Side-chain replacements in a minibinder against Plexin-A2

Target, an IPT/TIG domain of human Plexin-A2: PTFELLSPTGVLDQKPGSPIILKGKNLCPPASGGAKLNYTVLIGETPCAVTVSETQLLCEPPNLTGQHKVMVHVGGMVFSPGSVSV

Starting minibinder, 83 residues: MSRRARKMVESLLRLIRKYLGDEELARRLREAAEKNPQDAKRIFKQWALKALDKLDAMDTEEAKRKYDEMAQEIQDVLAKANS

Structure prediction before any mutation:
């Protein structure tokens, strides 16, 4: 899987309570030999509940304010599409 | 289904029609929501992402603009529901 930057600057301004959408590609590859991909998304140090589709992850907002790095863990890999500012 | 949950599903129905013009997808969303009235928020999220997947599969500049606009509106609806 791959992920796009959250914004052209790498920092996405978010309203409080607004879910975060992480756009990517090949997020739900077919069949993959028996292991379904598990996504863990952290906003700063806080995990968020995730809904997954082929092209995005929808992450429920944590109860945080300020600027926090977004980290995606999947299949032993780590991606950072940038930060959110709440 | 609660009044707030019904408004949320109706918002997504409008967005699907506005951005995709896809009456079949709208019908399936309505059926899913009617079968599981307690799960309106979960159904909203799943079907919103299905709609965005369809826009992403279109490879035009107009579809890319529609994707960004629809995604923002989806986030706004969920933000209201979370407030």
């Amino acid at each position: 899987p791959t992920f796009e930057l959250l914004s052209p600057t790498g920092v996405l301004d978010q309203k409080p309570g607004s879910p975060i959408i992480l756009k990517g590609k090949n997020l739900c590859p077919p069949a993959s030999g028996g292991a379904k991909l598990n996504y863990t998304v952290l906003i700063g140090e806080t995990p968020c509940a995730v809904t997954v589709s082929e092209t995005q992850l929808l992450c429920e907002p944590p109860n945080l304010t300020g600027q926090h790095k977004v980290m995606v863990h999947v299949g032993g890999m780590v991606f950072s599409p940038g930060s959110v500012s709440v | 289904m609660s009044r707030r949950a019904r408004k949320m599903v109706e918002s997504l129905l409008r967005l699907i029609r506005k951005y995709l013009g896809d009456e079949e997808l709208a019908r399936r969303l309505r059926e899913a929501a009617e079968k599981n009235p307690q799960d309106a928020k979960r159904i909203f999220k799943q079907w919103a992402l299905k709609a965005l997947d369809k826009l992403d599969a279109m490879d035009t500049e107009e579809a890319k603009r529609k994707y960004d606009e629809m995604a923002q509106e989806i986030q706004d609806v969920l933000a209201k529901a979370n407030s």

The site is a set of target strands and their adjoining loops. Binder helix 3 lies along the target's Thr51 to Glu60, a mostly polar stretch that also presents Leu58. Binder helix 4 covers target Gly17, Ser18, Pro19, Ile21 and Lys23. All structures and binding outcomes here are computed, not measured. Each step makes one or more replacements in the baseline, the best binder so far.

Step 1. Problem: Is p.Asp53His predicted to weaken or strengthen the binder's grip on the target? Solution: Weaken it, so the baseline stays. On helix 3, Asp53 hydrogen-bonds to target Ser53, Thr55 and Gln56, and to the Thr55 backbone. Histidine bonds only to Thr55. A compact carboxylate seems to suit this cluster of hydrogen-bond donors, even with the target's negative Glu54 nearby.

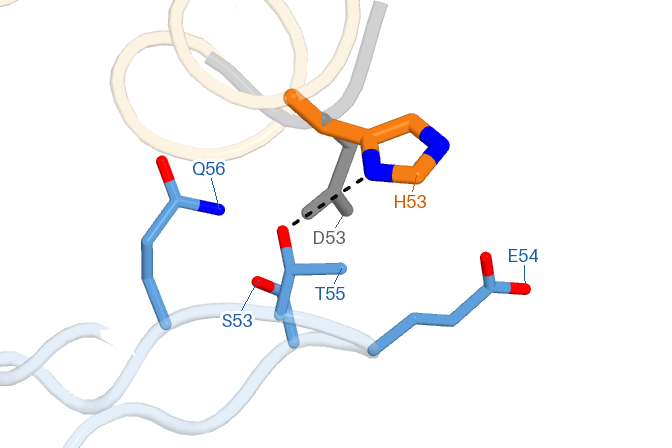
The p.Asp53His replacement, with the old side chain gray, the new one orange, and target Ser53, Glu54, Thr55 and Gln56 blue. These views use one predicted model apiece and draw its polar contacts as dashes; some don't hold up in repeat predictions, and the text doesn't count them.

Step 2. Problem: Is the binder expected to bind better with p.Asn82Gln? Solution: No, far worse, and Asn82 remains. This residue at the end of helix 4 hydrogen-bonds to the backbone of target Gly17. Glutamine carries the same amide one carbon farther out, which may spoil the fit, but the variant's placement is too uncertain to confirm that.

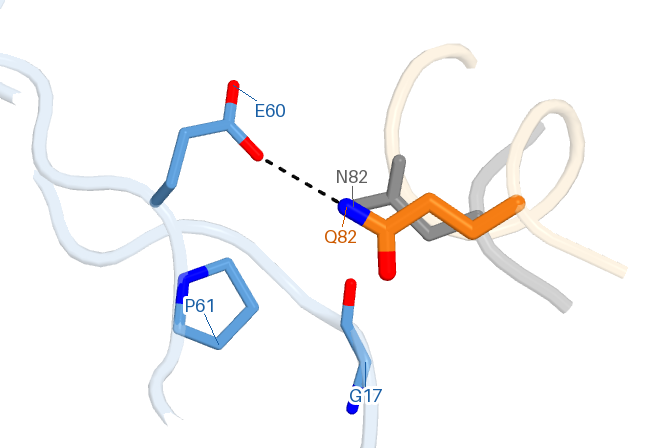
The p.Asn82Gln replacement with target Gly17, Glu60 and Pro61.

Step 3. Problem: Is the variant with p.Lys45Ile, p.Leu49Phe and p.Gln75Asn a predicted improvement over the baseline? Solution: No, it is a large setback and is dropped. On helix 3, Lys45 forms a salt bridge with target Glu60, and Leu49 rests against target Thr51, Ser53, Gln56 and Leu58. On helix 4, Gln75 bonds to the backbone of target Pro19. The replacements remove a charge, add bulk and shorten a side chain. No reliable complex emerges, and the blame cannot be divided among them.

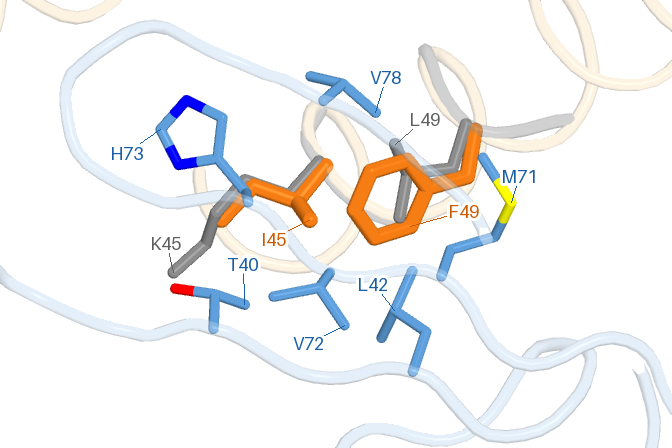
The p.Leu49Phe and p.Lys45Ile replacements, with the old binder overlaid on the new pose, and target Thr40, Leu42, Met71, Val72, His73 and Val78.

Step 4. Problem: For modelled binding, is p.Gln75Lys an upgrade or a downgrade? Solution: An upgrade, and it joins the baseline. Glutamine bonds to the target's Pro19 backbone and touches Ile21. Lysine lies against both Pro19 and Ile21 and hydrogen-bonds to target Gln14. Its long carbon chain probably covers the nonpolar patch while delivering the amino group to a polar partner.

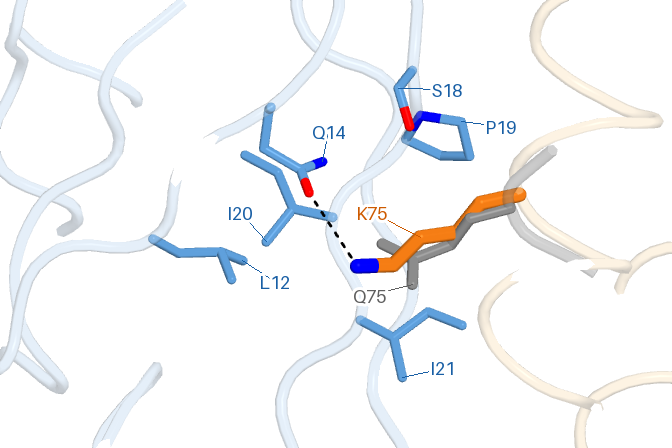
The p.Gln75Lys replacement with target Gln14, Pro19 and Ile21.

Step 5. Problem: Can the variant with p.Asp56Met, p.Lys75Ile and p.Asn82Ser out-bind the baseline in the prediction? Solution: No, it roughly ties and is not kept. Met56 touches target Lys23 and Thr55 without aspartate's polar bonds, and Ile75 retains only target Ile21. Ser82 loses the hydrogen bond that Asn82 makes to target Glu60 in this baseline. New links may compensate: binder Asp68 pairs with target Lys23, and the binder's Leu49 backbone bonds to target Gln56.

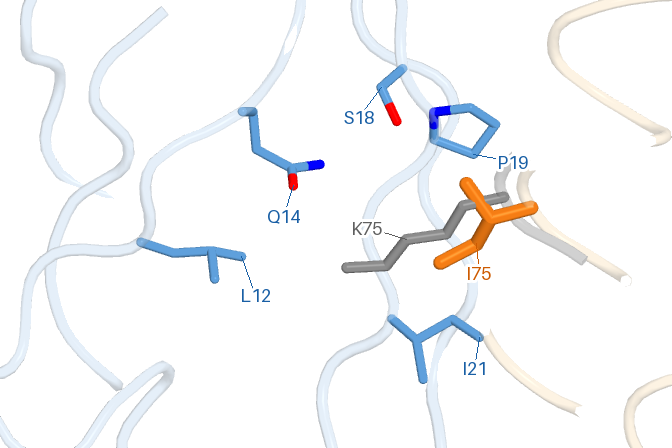
The p.Lys75Ile replacement with target Gln14, Pro19 and Ile21.

Step 6. Problem: Do p.Asp53His, p.Tyr67His and p.Asp76Trp together weaken or strengthen the computed grip? Solution: They weaken it greatly, and none is carried forward. His53 bonds to target Glu54 and Thr55 but gives up aspartate's bonds to Ser53 and the loop backbone. On helix 4, His67 preserves tyrosine's contacts with target Lys23 and Gln56, while Trp76 forfeits a salt bridge to target Lys15. Step 1 suggests that His53 accounts for some of the loss.

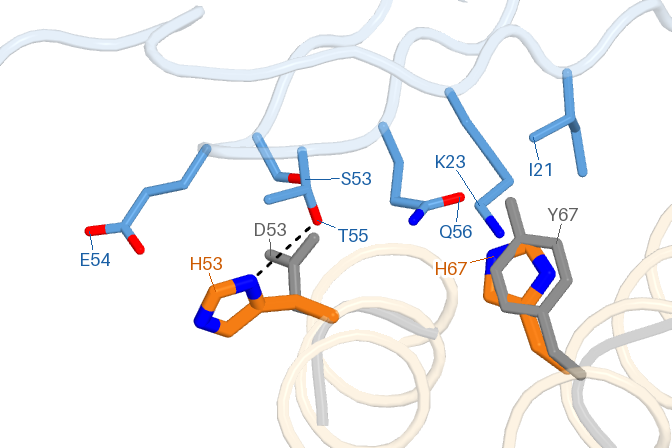
The p.Asp53His and p.Tyr67His replacements with target Lys23, Ser53, Glu54, Thr55 and Gln56.

Step 7. Problem: Is predicted binding better with p.Gln46Asn, p.Leu49Lys and p.Ala79Tyr? Solution: No, far worse, so the baseline holds. Binder Gln46 only grazes target Thr51, Leu49 nestles among target Thr51, Val52, Ser53, Gln56 and Leu58, and Ala79 meets target Ser18. Burying a charge at position 49 or crowding position 79 could be costly, but the variant cannot be placed with confidence, so both ideas are conjecture.

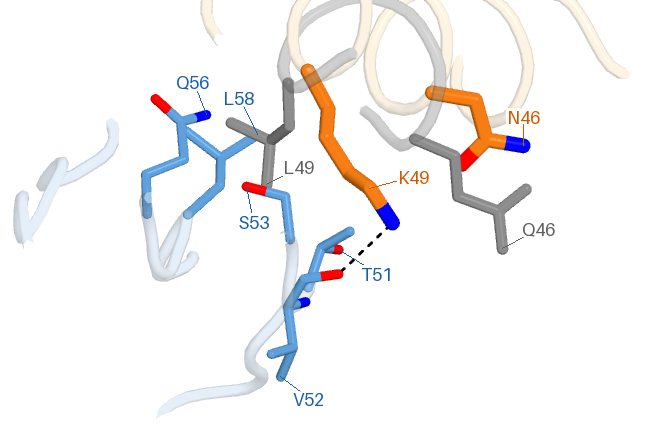
The p.Leu49Lys and p.Gln46Asn replacements with target Thr51, Val52, Ser53, Gln56 and Leu58.

Step 8. Problem: Is the variant with p.Gln38Lys, p.Lys64Glu and p.Lys75Val an improvement in modelled binding? Solution: No, it moves backward and is set aside. Binder positions 38, in a loop, and 64, on helix 4, have no lasting target contact before or after. Val75 still touches target Pro19 and Ile21 but cannot hydrogen-bond to Gln14. That is a plausible cause, though the two charge changes may also matter.

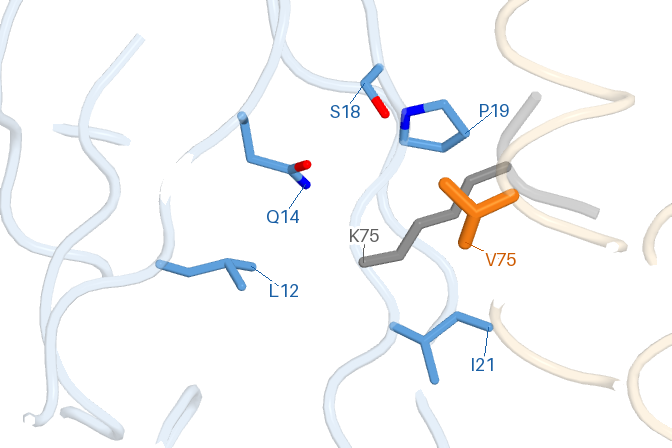
The p.Lys75Val replacement with target Gln14, Pro19 and Ile21.

Step 9. Problem: Is p.Leu49Phe alone a predicted upgrade or downgrade? Solution: A downgrade, so Leu49 stays. Phenylalanine keeps most of leucine's partners and adds a backbone bond to target Gln56, but loses Val52. One helical turn away, binder Asp53 loses its bonds to target Ser53 and the Glu54 backbone. The larger ring appears to disturb this neighbouring polar network.

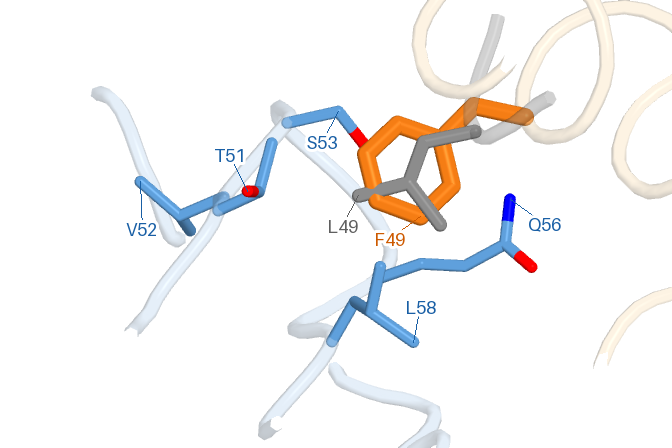
The p.Leu49Phe replacement with target Thr51, Val52, Ser53, Gln56 and Leu58.

Step 10. Problem: Can the p.Asp56Thr variant be expected to out-bind the baseline? Solution: Yes, it can, and it becomes the baseline. On helix 3, Asp56 has a salt bridge to target Lys23 and a hydrogen bond to target Thr55, whereas threonine simply rests against Thr55. These contacts do not explain the gain. One possibility is that a neutral side chain costs less to withdraw from water.

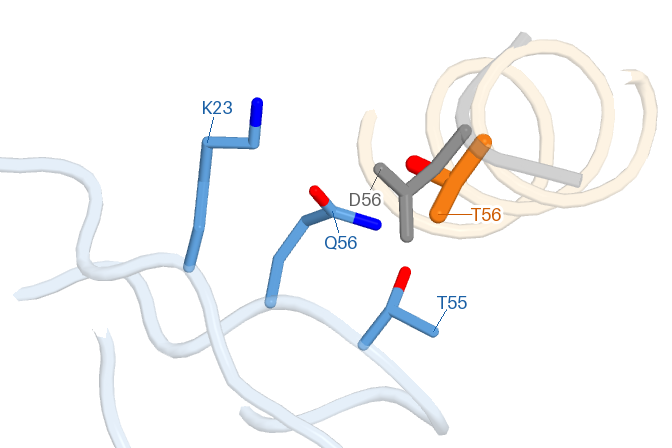
The p.Asp56Thr replacement with target Lys23, Thr55 and Gln56.

Step 11. Problem: Does p.Gln46His weaken or strengthen the modelled grip? Solution: Neither, the grip is essentially unchanged, and Gln46 is retained. Either side chain on helix 3 merely brushes target Thr51. Shifts elsewhere may cancel out: among them, binder Thr56 gains a hydrogen bond to target Thr55, while binder Lys45 loses its salt bridge to target Glu60.

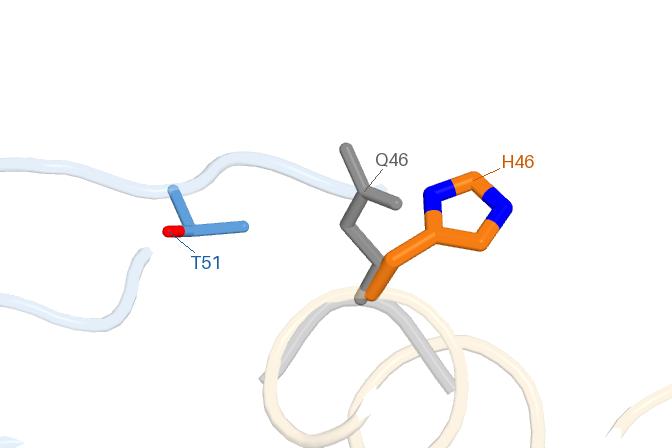
The p.Gln46His replacement with target Thr51.

Step 12. Problem: Is the binder predicted to bind better with p.Met1Pro, p.Arg14Lys and p.Asn82Ser? Solution: No, probably worse, and the baseline is unchanged. Binder positions 1, at the chain's start, and 14, on helix 1, have no persistent target contact. Ser82 gives up the hydrogen bond to target Glu60 and only skims Gly17, while binder Lys45 and Thr56 lose packing. Serine may be too short here, although it is not tested alone and also appears in the tie of step 5.

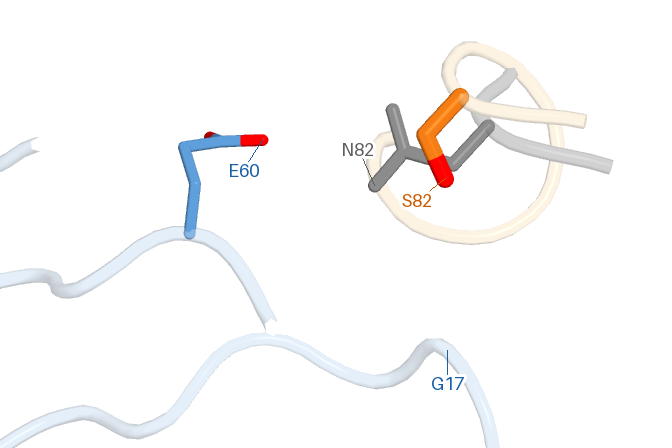
The p.Asn82Ser replacement with target Gly17 and Glu60.

Step 13. Problem: Is the variant with p.Val9Ile, p.Tyr67Glu and p.Ala71Ile a computed improvement over the baseline? Solution: Yes, an improvement, and all three are carried forward. On helix 4, Ala71 scarcely reaches target Ile21, while the larger Ile71 packs against it. Glu67 sheds tyrosine's packing against target Lys23 and Gln56 but keeps the Gln56 hydrogen bond, and binder Asp68 gains a salt bridge to Lys23. Position 9, on helix 1, stays out of the interface. Fuller nonpolar contact and charge pairing could both help, but no single replacement can take the credit.

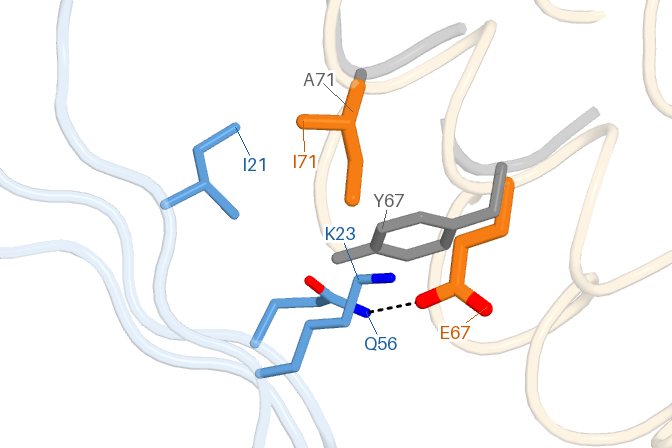
The p.Tyr67Glu and p.Ala71Ile replacements with target Ile21, Lys23 and Gln56.

Step 14. Problem: For predicted binding, is p.Asp68Arg an upgrade or a downgrade? Solution: A severe downgrade, so Asp68 stays. The salt bridge to target Lys23 disappears, and arginine finds no stable target partner. Along helix 4, Ile71, Lys75 and Ala79 lose their respective contacts with target Ile21, Gln14 and Ser18. Repulsion from Lys23 may shift the helix. New salt bridges, from binder Lys41 to target Glu60 and binder Asp76 to target Lys15, do not make up the loss.

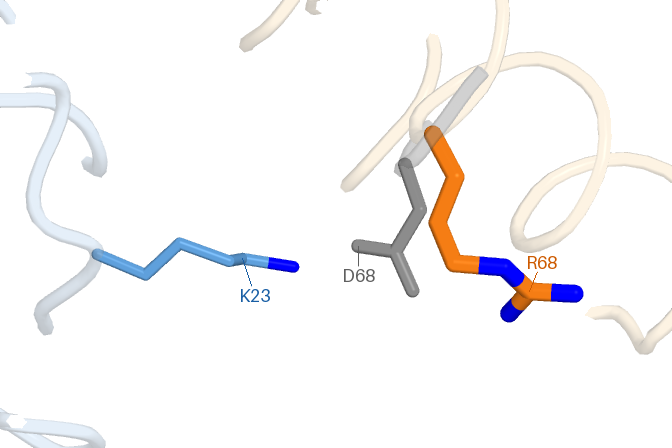
The p.Asp68Arg replacement with target Lys23.

Step 15. Problem: Can the p.Arg4Lys variant out-bind the baseline in the model? Solution: No, it is about level and is not adopted. The exchange conserves a positive charge on helix 1, where neither side chain steadily engages the target. A salt bridge appears between binder Lys41 and target Glu60 without evident benefit.

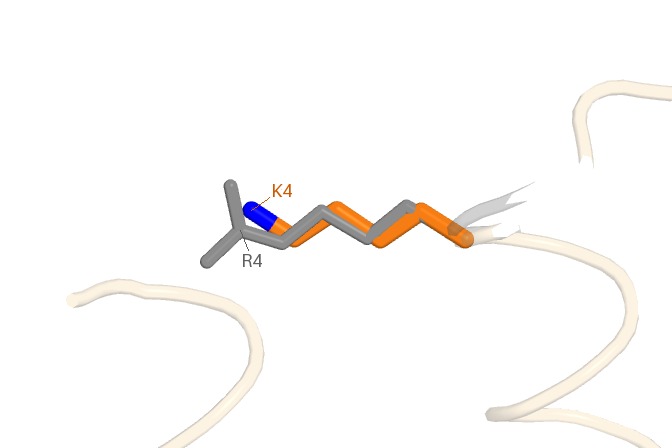
The p.Arg4Lys replacement, with no target residue near enough to draw.

The best design is that of step 13, which carries p.Val9Ile, p.Asp56Thr, p.Tyr67Glu, p.Ala71Ile and p.Gln75Lys. Its interface is modelled with confidence, and it is predicted to bind far better than the starting binder.

Final sequence: MSRRARKMIESLLRLIRKYLGDEELARRLREAAEKNPQDAKRIFKQWALKALDKLTAMDTEEAKRKEDEMIQEIKDVLAKANS

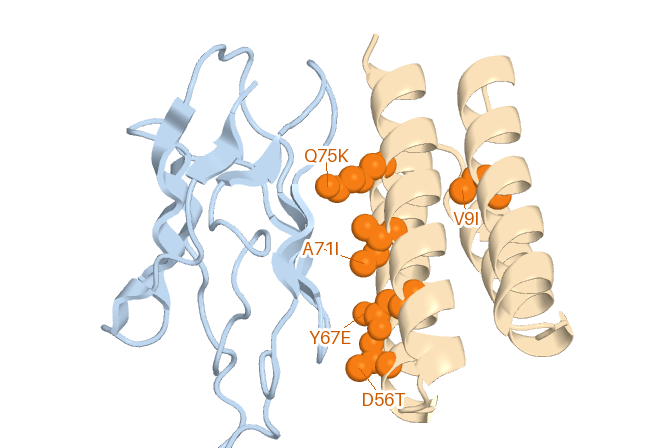
The whole final complex, with the target pale blue, the binder pale orange, and side chains that differ from the start as orange spheres.

What does this target want from a binder? On helix 3, the predictions favor leucine at 49 against the target strands and aspartate at 53 to bond with the target's Ser53 to Thr55 turn. They prefer small, neutral threonine to aspartate at 56. Binder Lys45 pairs with target Glu60, though its contribution is not isolated.

On helix 4, they favor an acid at 68 facing target Lys23, and lysine at 75 to span target Pro19 and Ile21 and reach Gln14. Asparagine at 82 bonds to target Gly17 and Glu60. Binder Glu67 and nonpolar Ile71 are favored as part of a group, and small Ala79 sits against target Ser18.

The predictions argue against histidine at 53, phenylalanine at 49 and, most strongly among single replacements, arginine at 68 and glutamine at 82. The replacements tried alone at binder positions 4 and 46 make little computed difference.